Designing a minibinder for a bacterial ubiquinone-binding protein

The binding site on this ubiquinone-binding protein from Gammaproteobacteria poses a problem of mixed chemistry. Its helices, strands and loops present leucine, valine and phenylalanine side chains alongside lysines, arginines and aspartates. A binder has to cover the oily surface without stranding charged groups away from water or a partner.

The target sequence is MAHSVQRSALVHYSAQQMFDLVNDIEAYPQYMDGCVGAKILRCEADWLEARLDLQKAGVTQSFITRNHLQPPTTMTMTLVDGPFSKLHGCWRFTPLSDTACKVSFELEFEMKNRLLGMAVGKLFEAVANRQVDALCARAQTVYGRIE

The starting binder, 73 residues with three helices, is DMSRDELRRIAEIFLRELLRMQEEMYKERGGEDEDEEDFITEEDIENLIDSLDEDEMIELIRAAIVLLAFANH

Predicted starting complex, target first:
Amino acid sequence: MAHSVQRSALVHYSAQQMFDLVNDIEAYPQYMDGCVGAKILRCEADWLEARLDLQKAGVTQSFITRNHLQPPTTMTMTLVDGPFSKLHGCWRFTPLSDTACKVSFELEFEMKNRLLGMAVGKLFEAVANRQVDALCARAQTVYGRIE
Amino acid sequence: DMSRDELRRIAEIFLRELLRMQEEMYKERGGEDEDEEDFITEEDIENLIDSLDEDEMIELIRAAIVLLAFANH
């Protein structure tokens, strides 16, 4: 069973600022709880592949994302392999002014194990609800509050 | 190589973290916009874990760690 969830927020940062924040993948270990490593494996004009190394509760796992980029408005992320038949995220930054934008995140996923997907798919939707808030909090740390 | 008891404990940690996120999402929306019948409970988690074999618990753990990493960004 496939699940899809979307969340958005209005922020006092430009679309370019928010795009650059999300696209700074190798900075993730500095602030993403559970991320202990990040490396861009291949970088092209409009897409990249990156490895993220995660460690939480004594479990270590690495995964690879394939990201497609349309600066400053759109970034898509696809998980190359793992326990999902599909894991696809889409960030969209819609300019409202030179200093403000609408941040949107859509997550679409389907687990390879259908029984697990039926049992916990709803619970996993809460993750996407948190993504926009987490990015907004990071923006305040990196860019400071903009009045 | 992890024992079944170790796998169960790890799965519980991750699922309870996700449960906390679900509860936070509900509070953020004011508690009035969601039907509580759609939310996963602690009993649902316990029943799920009791029903899983070791391979299924490993797959659950792998999925949870990926998604929890996204949530903590």

All structures and binding outcomes here are computational predictions, and none comes from an assay. Each variant is built on the running best, initially the starting binder, and compared with it.

1. The first variant combines Q22S and M25Y in helix 1 with R62N and V66D in helix 3. The original residues touch the target at L123 (Q22), A126 and N129 (M25), Q61 and P83 (R62), and F63 and F84 (V66). Together, the replacements produce a predicted loss in binding, and no reliable pose emerges. Aspartate against aromatic rings is a plausible culprit, though its effect is not isolated.

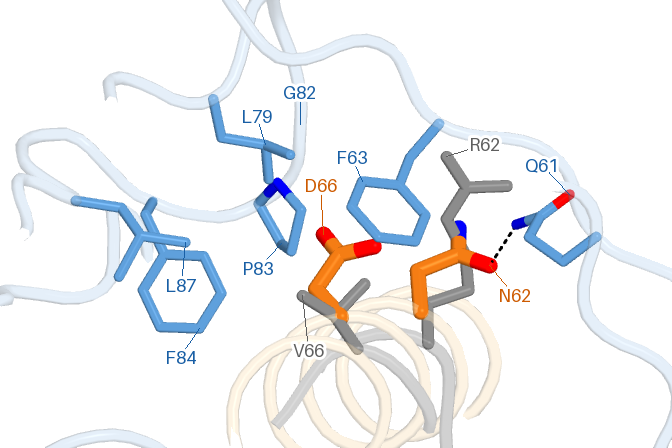
V66D and R62N near target Q61, F63, P83 and F84, with old side chains gray, new ones orange and target residues blue. These views use one predicted model apiece and draw its polar contacts as dashes; the text follows the consensus of the predictions, so the two can differ.

2. Next come L18N, L19S, E56D and A64V. Binder L18 rests on target L123 and F124, and A64 also meets F124. L19 grazes target L123, while E56 brushes target N113 and L116. This variant is predicted to bind worse, and its placement is uncertain. Polar replacements for the leucines may suit the oily patch poorly, or valine may crowd it.

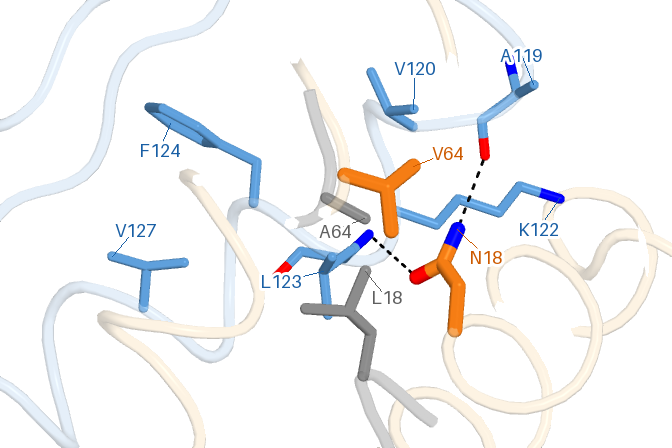
L18N and A64V beside target V120, L123, F124 and V127.

3. M21N changes a helix 1 methionine that lightly touches target A126, V127 and R130. My expectation from the models is that it weakens binding. The asparagine hydrogen-bonds to target R130, while contacts shift along helix 3 and binder A63 loses target F124. An exposed hydrogen bond competes with water and may not repay the disturbed packing.

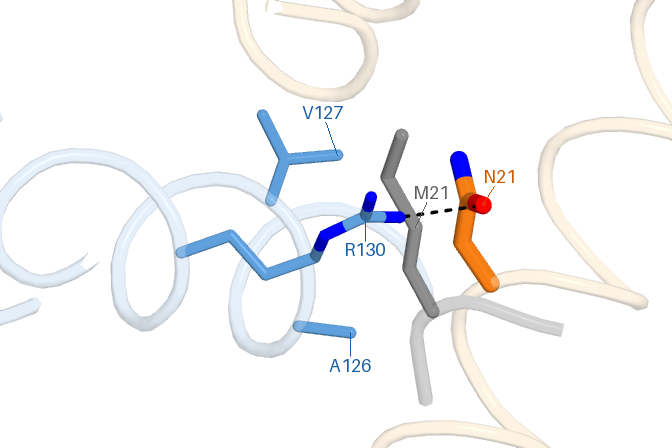
M21N with target A126, V127 and R130.

4. F70M alters the end of helix 3, where the ring lies against target F63, M77 and Q131, and a backbone hydrogen bond also links it to Q131. Introduced into the running best, it produces essentially no net change in predicted binding and is not kept. Methionine retains the Q131 contacts and reaches target F105 and L107, apparently trading one hydrophobic fit for another.

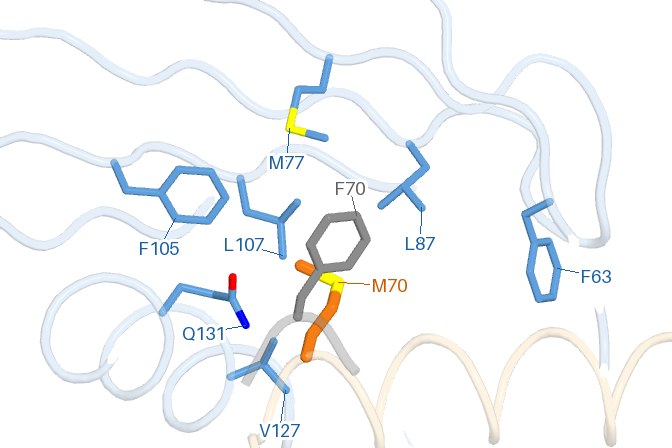
F70M among target F63, M77, F105, L107 and Q131.

5. L52F changes a loop residue that contacts target L116, and R62T removes the arginine lying along target Q61 and P83. The paired variant binds worse in the prediction, without a dependable pose. The ring may be too bulky, or threonine too short and too poor a helix former.

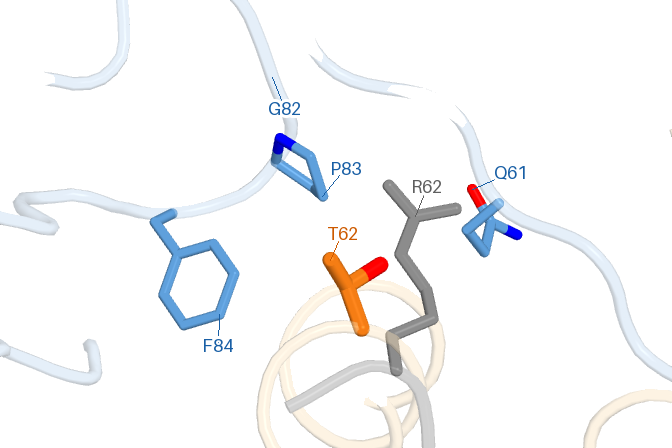
R62T near target Q61, P83 and F84.

6. F70L puts leucine in place of the ring that meets target F63, M77 and Q131. I expect from the modelling that binding is about unchanged, and the running best stays. Leucine only skims target V127 and Q131, which suggests that the ring contributes little in this pose.

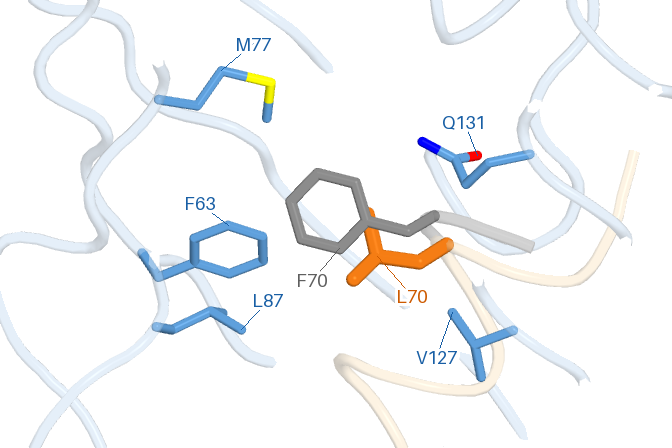
F70L with target F63, M77, V127 and Q131.

7. E28D shortens a helix 1 glutamate that forms a salt bridge with target R7, hydrogen-bonds to target N129 and sits near the like charge of target D133. It produces no appreciable change in computed binding and is set aside. Both favorable interactions vanish while D133 stays close, so they may be worth little, as is common for solvent-exposed pairs.

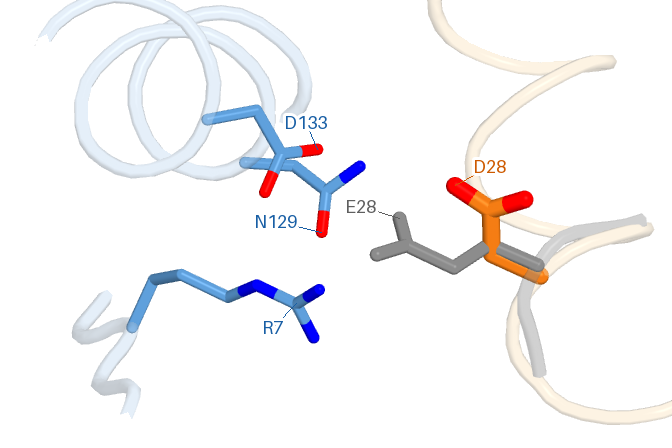
E28D near target R7, N129 and D133.

8. L18D places a charge where leucine covers target L123 and F124. The variant is predicted to bind worse, and the model cannot place it with confidence. A carboxylate there would probably shed water without finding a partner.

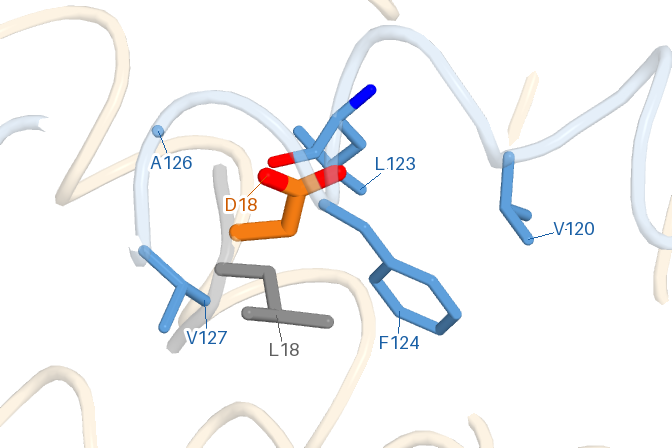
L18D laid onto the earlier design's pose, beside target L123, F124 and V127.

9. L18I swaps the same leucine, against target L123 and F124, for its isomer. My reading of the prediction is that this weakens binding, again leaving no trustworthy pose. Hydrophobicity alone seems insufficient, perhaps because isoleucine branches next to the backbone and fits the helix or the interface less comfortably.

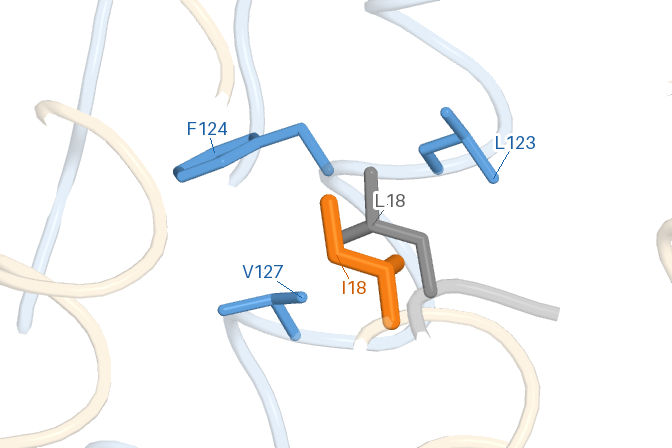
L18I against target L123, F124 and V127.

10. This variant carries L15F, L18F, E28D and D38E. L15 grazes target V120 and L123, and L18 covers target L123 and F124. E28 and the loop residue D38 form salt bridges with target R7 and K122, respectively. The combination produces a loss in modelled binding, with no settled pose. Since E28D alone is neutral, crowding by the new rings is a reasonable suspicion, though D38E could contribute.

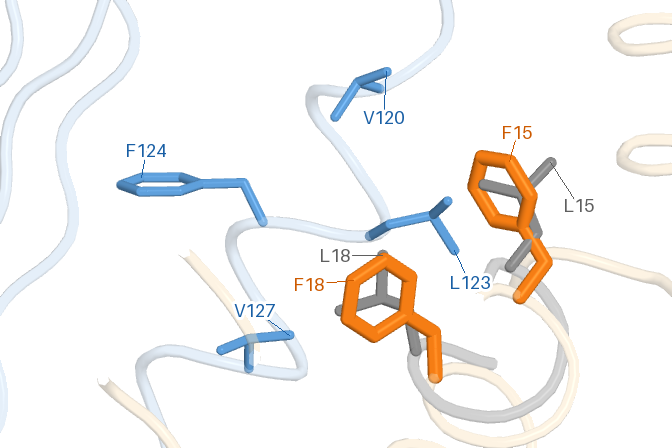
L18F and L15F near target V120, L123 and F124.

11. I10L, D38E, A63G and F70Y come together. The old residues contact the target at V59 (I10), K122 (D38), P83, F84 and F124 (A63), and F63, M77 and Q131 (F70). The variant is computed to bind worse, and its pose is unresolved. Glycine could loosen helix 3 and leave a gap, but any of these replacements might be responsible.

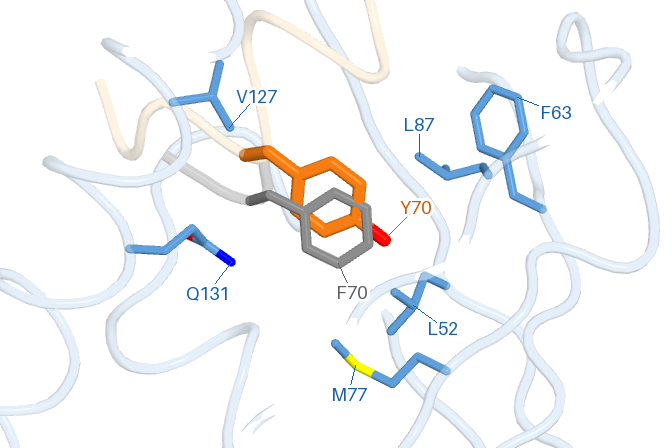
F70Y among target F63, M77, V127 and Q131.

12. L68G removes a helix 3 side chain that leans on target K56. Going by the models, I expect it to weaken binding. Glycine scarcely reaches that lysine, and although new contacts appear elsewhere, binder L18 loses target F124 and binder M25 loses target N129. A more flexible helix may be unsettling the wider interface.

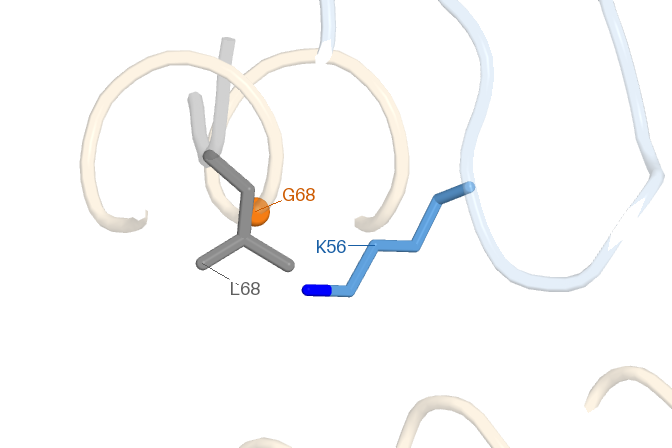
L68G beside target K56.

13. I61R replaces a helix 3 isoleucine that sits against target V59. Introduced into the running best, it produces a predicted loss in binding and no credible pose. Valine offers a charged group nothing to pair with, which may explain the result.

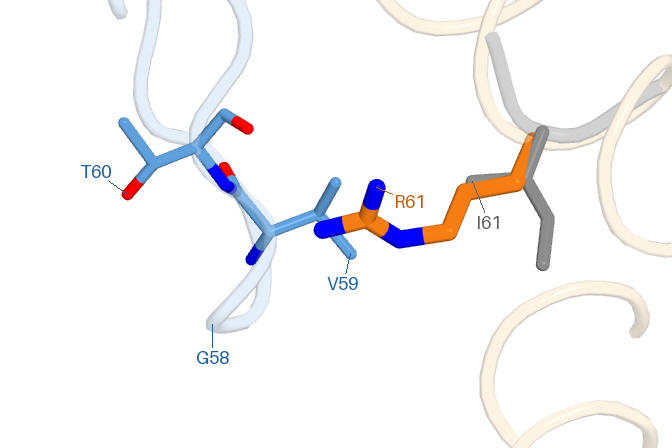
I61R laid onto the earlier design's pose, near target G58, V59 and T60.

14. D33L changes a binder loop residue with no steady target contact, while A63Y enlarges the alanine facing target P83, F84 and F124. This variant is predicted to bind better and becomes the running best. Tyrosine keeps those neighbors, adds target M111, N113 and L116, and hydrogen-bonds to the target backbone at P83, K112 and N113. Binder E59 also gains a hydrogen bond to target N113. The ring seems to fill spare hydrophobic space while its hydroxyl finds polar partners. Binder L33 still makes no steady contact, so tyrosine is the likelier cause, though neither replacement is tested alone.

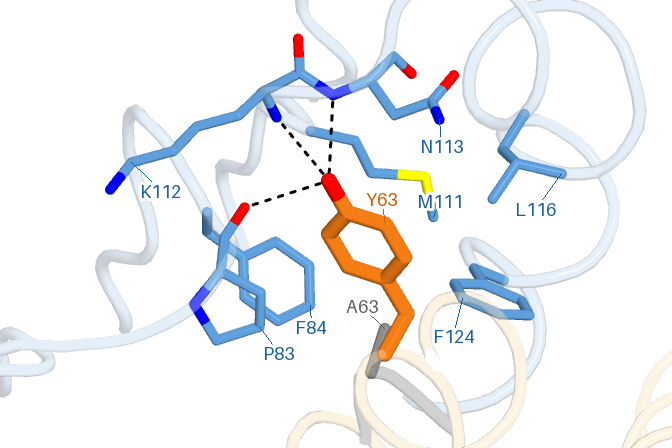
A63Y among target P83, F84, M111, K112, N113, L116 and F124.

15. The next replacements are L19D, M25W, L60K and F70N. In the new running best, L19 touches target L123, M25 touches target N129, and L60 touches target V120. F70 now nestles among target residues including F63, M77, L79, L87 and L107. My expectation from the models is that this set weakens binding greatly, and no convincing pose remains. Putting charged or polar groups at several oily contacts is probably costly, and tryptophan adds bulk.

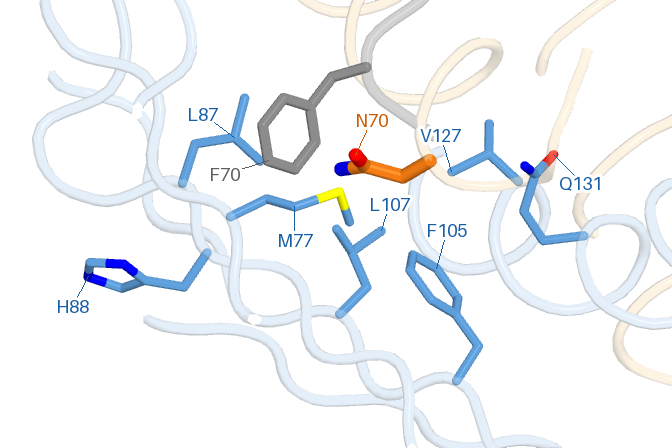
F70N laid onto the earlier design's pose, near target M77, L87, F105 and L107.

16. F70M returns, now replacing a ring surrounded by target F63, M77, L87, L107 and their neighbors. This time it produces a loss in predicted binding. Methionine keeps target L87 and L107 and makes a backbone hydrogen bond with target Q131, but gives up the rest of the pocket. Binder M21 also loses target A126 and V127. The ring seems to matter more in this pose than in the starting one.

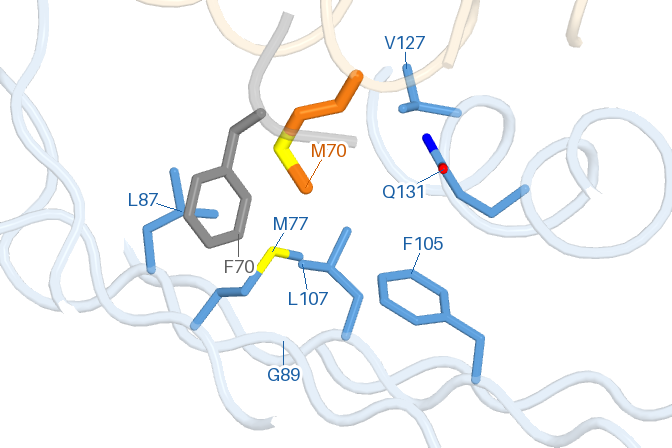
F70M with target M77, L87, L107 and Q131.

17. H73Q changes the binder's terminal residue, which lies against target Y28, L52, T65 and M77. The variant binds better in the prediction and becomes the running best. Glutamine keeps these contacts except T65, while binder D38 loses its salt bridge with target K122. The contacts do not explain the gain.

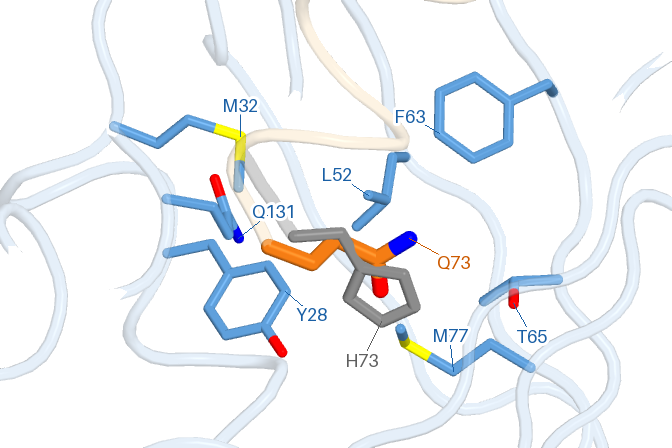
H73Q near target Y28, L52, T65 and M77.

18. F14N and L18A in helix 1 join L67F and F70M in helix 3. F14 rests on target K56 and A57, and L18 on target L123 and F124. L67 contacts target F84, L87, F109, F124 and V127, while F70 occupies the pocket around target M77. From the modelling, I expect this combination to strengthen binding, and it is kept. N14 hydrogen-bonds to target K56, A18 retains target L123, and M70 moves to target M32 and Q131. F67 nests against target F84, F109, F124, V127 and A128. A larger ring in this aromatic cluster, with less bulk on helix 1, may let the helices seat better, but no single replacement can take the credit.

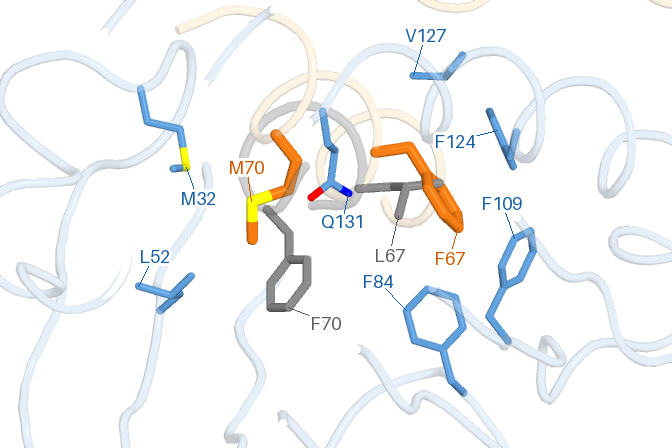
F70M and L67F, with the old binder laid onto the new pose, near target M32, F84, F109, F124 and Q131.

That last variant is the best overall. It carries F14N, L18A, D33L, A63Y, L67F, F70M and H73Q, has a confidently modelled interface, and is predicted to bind far better than the start.

Its sequence is DMSRDELRRIAEINLREALRMQEEMYKERGGELEDEEDFITEEDIENLIDSLDEDEMIELIRYAIVFLAMANQ

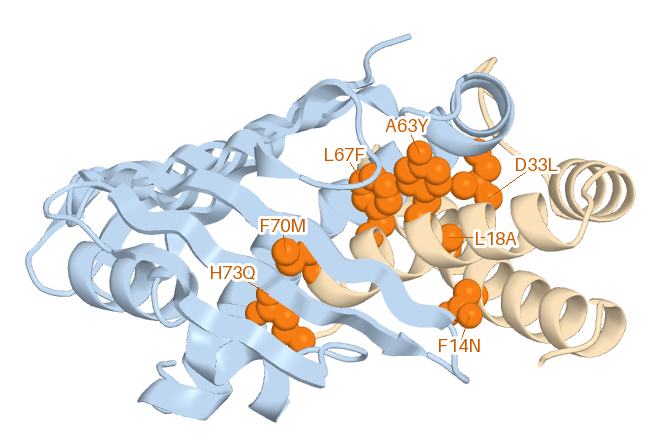
The final complex, with the target pale blue, the binder pale orange and side chains that differ from the start shown as orange spheres.

The predictions favor a binder whose helix 3 fills the hydrophobic surface around target F84, F109 and F124. In the best design, tyrosine at 63 combines packing with hydrogen bonds to the target backbone, and phenylalanine at 67 joins the aromatic cluster, although both arrive with other replacements. Nonpolar binder residues at 60, 61, 64, 65 and 66 complete that face, while L15, A18 and L19 cover target L123 and F124.

At the polar rim, the favored design pairs binder N14, E24 and D38 with target K56, R130 and K122, respectively, and ends in glutamine at 73. The salt bridge from binder E28 appears dispensable. Position 70 depends on context: methionine is neutral in one setting, unfavorable in another and present in the best design.

The predictions disfavor charge at binder positions 18 and 61, asparagine at 21 and glycine at 68. Shape also appears to count at 18, where isoleucine fares worse than leucine, while alanine is accommodated in the final combination.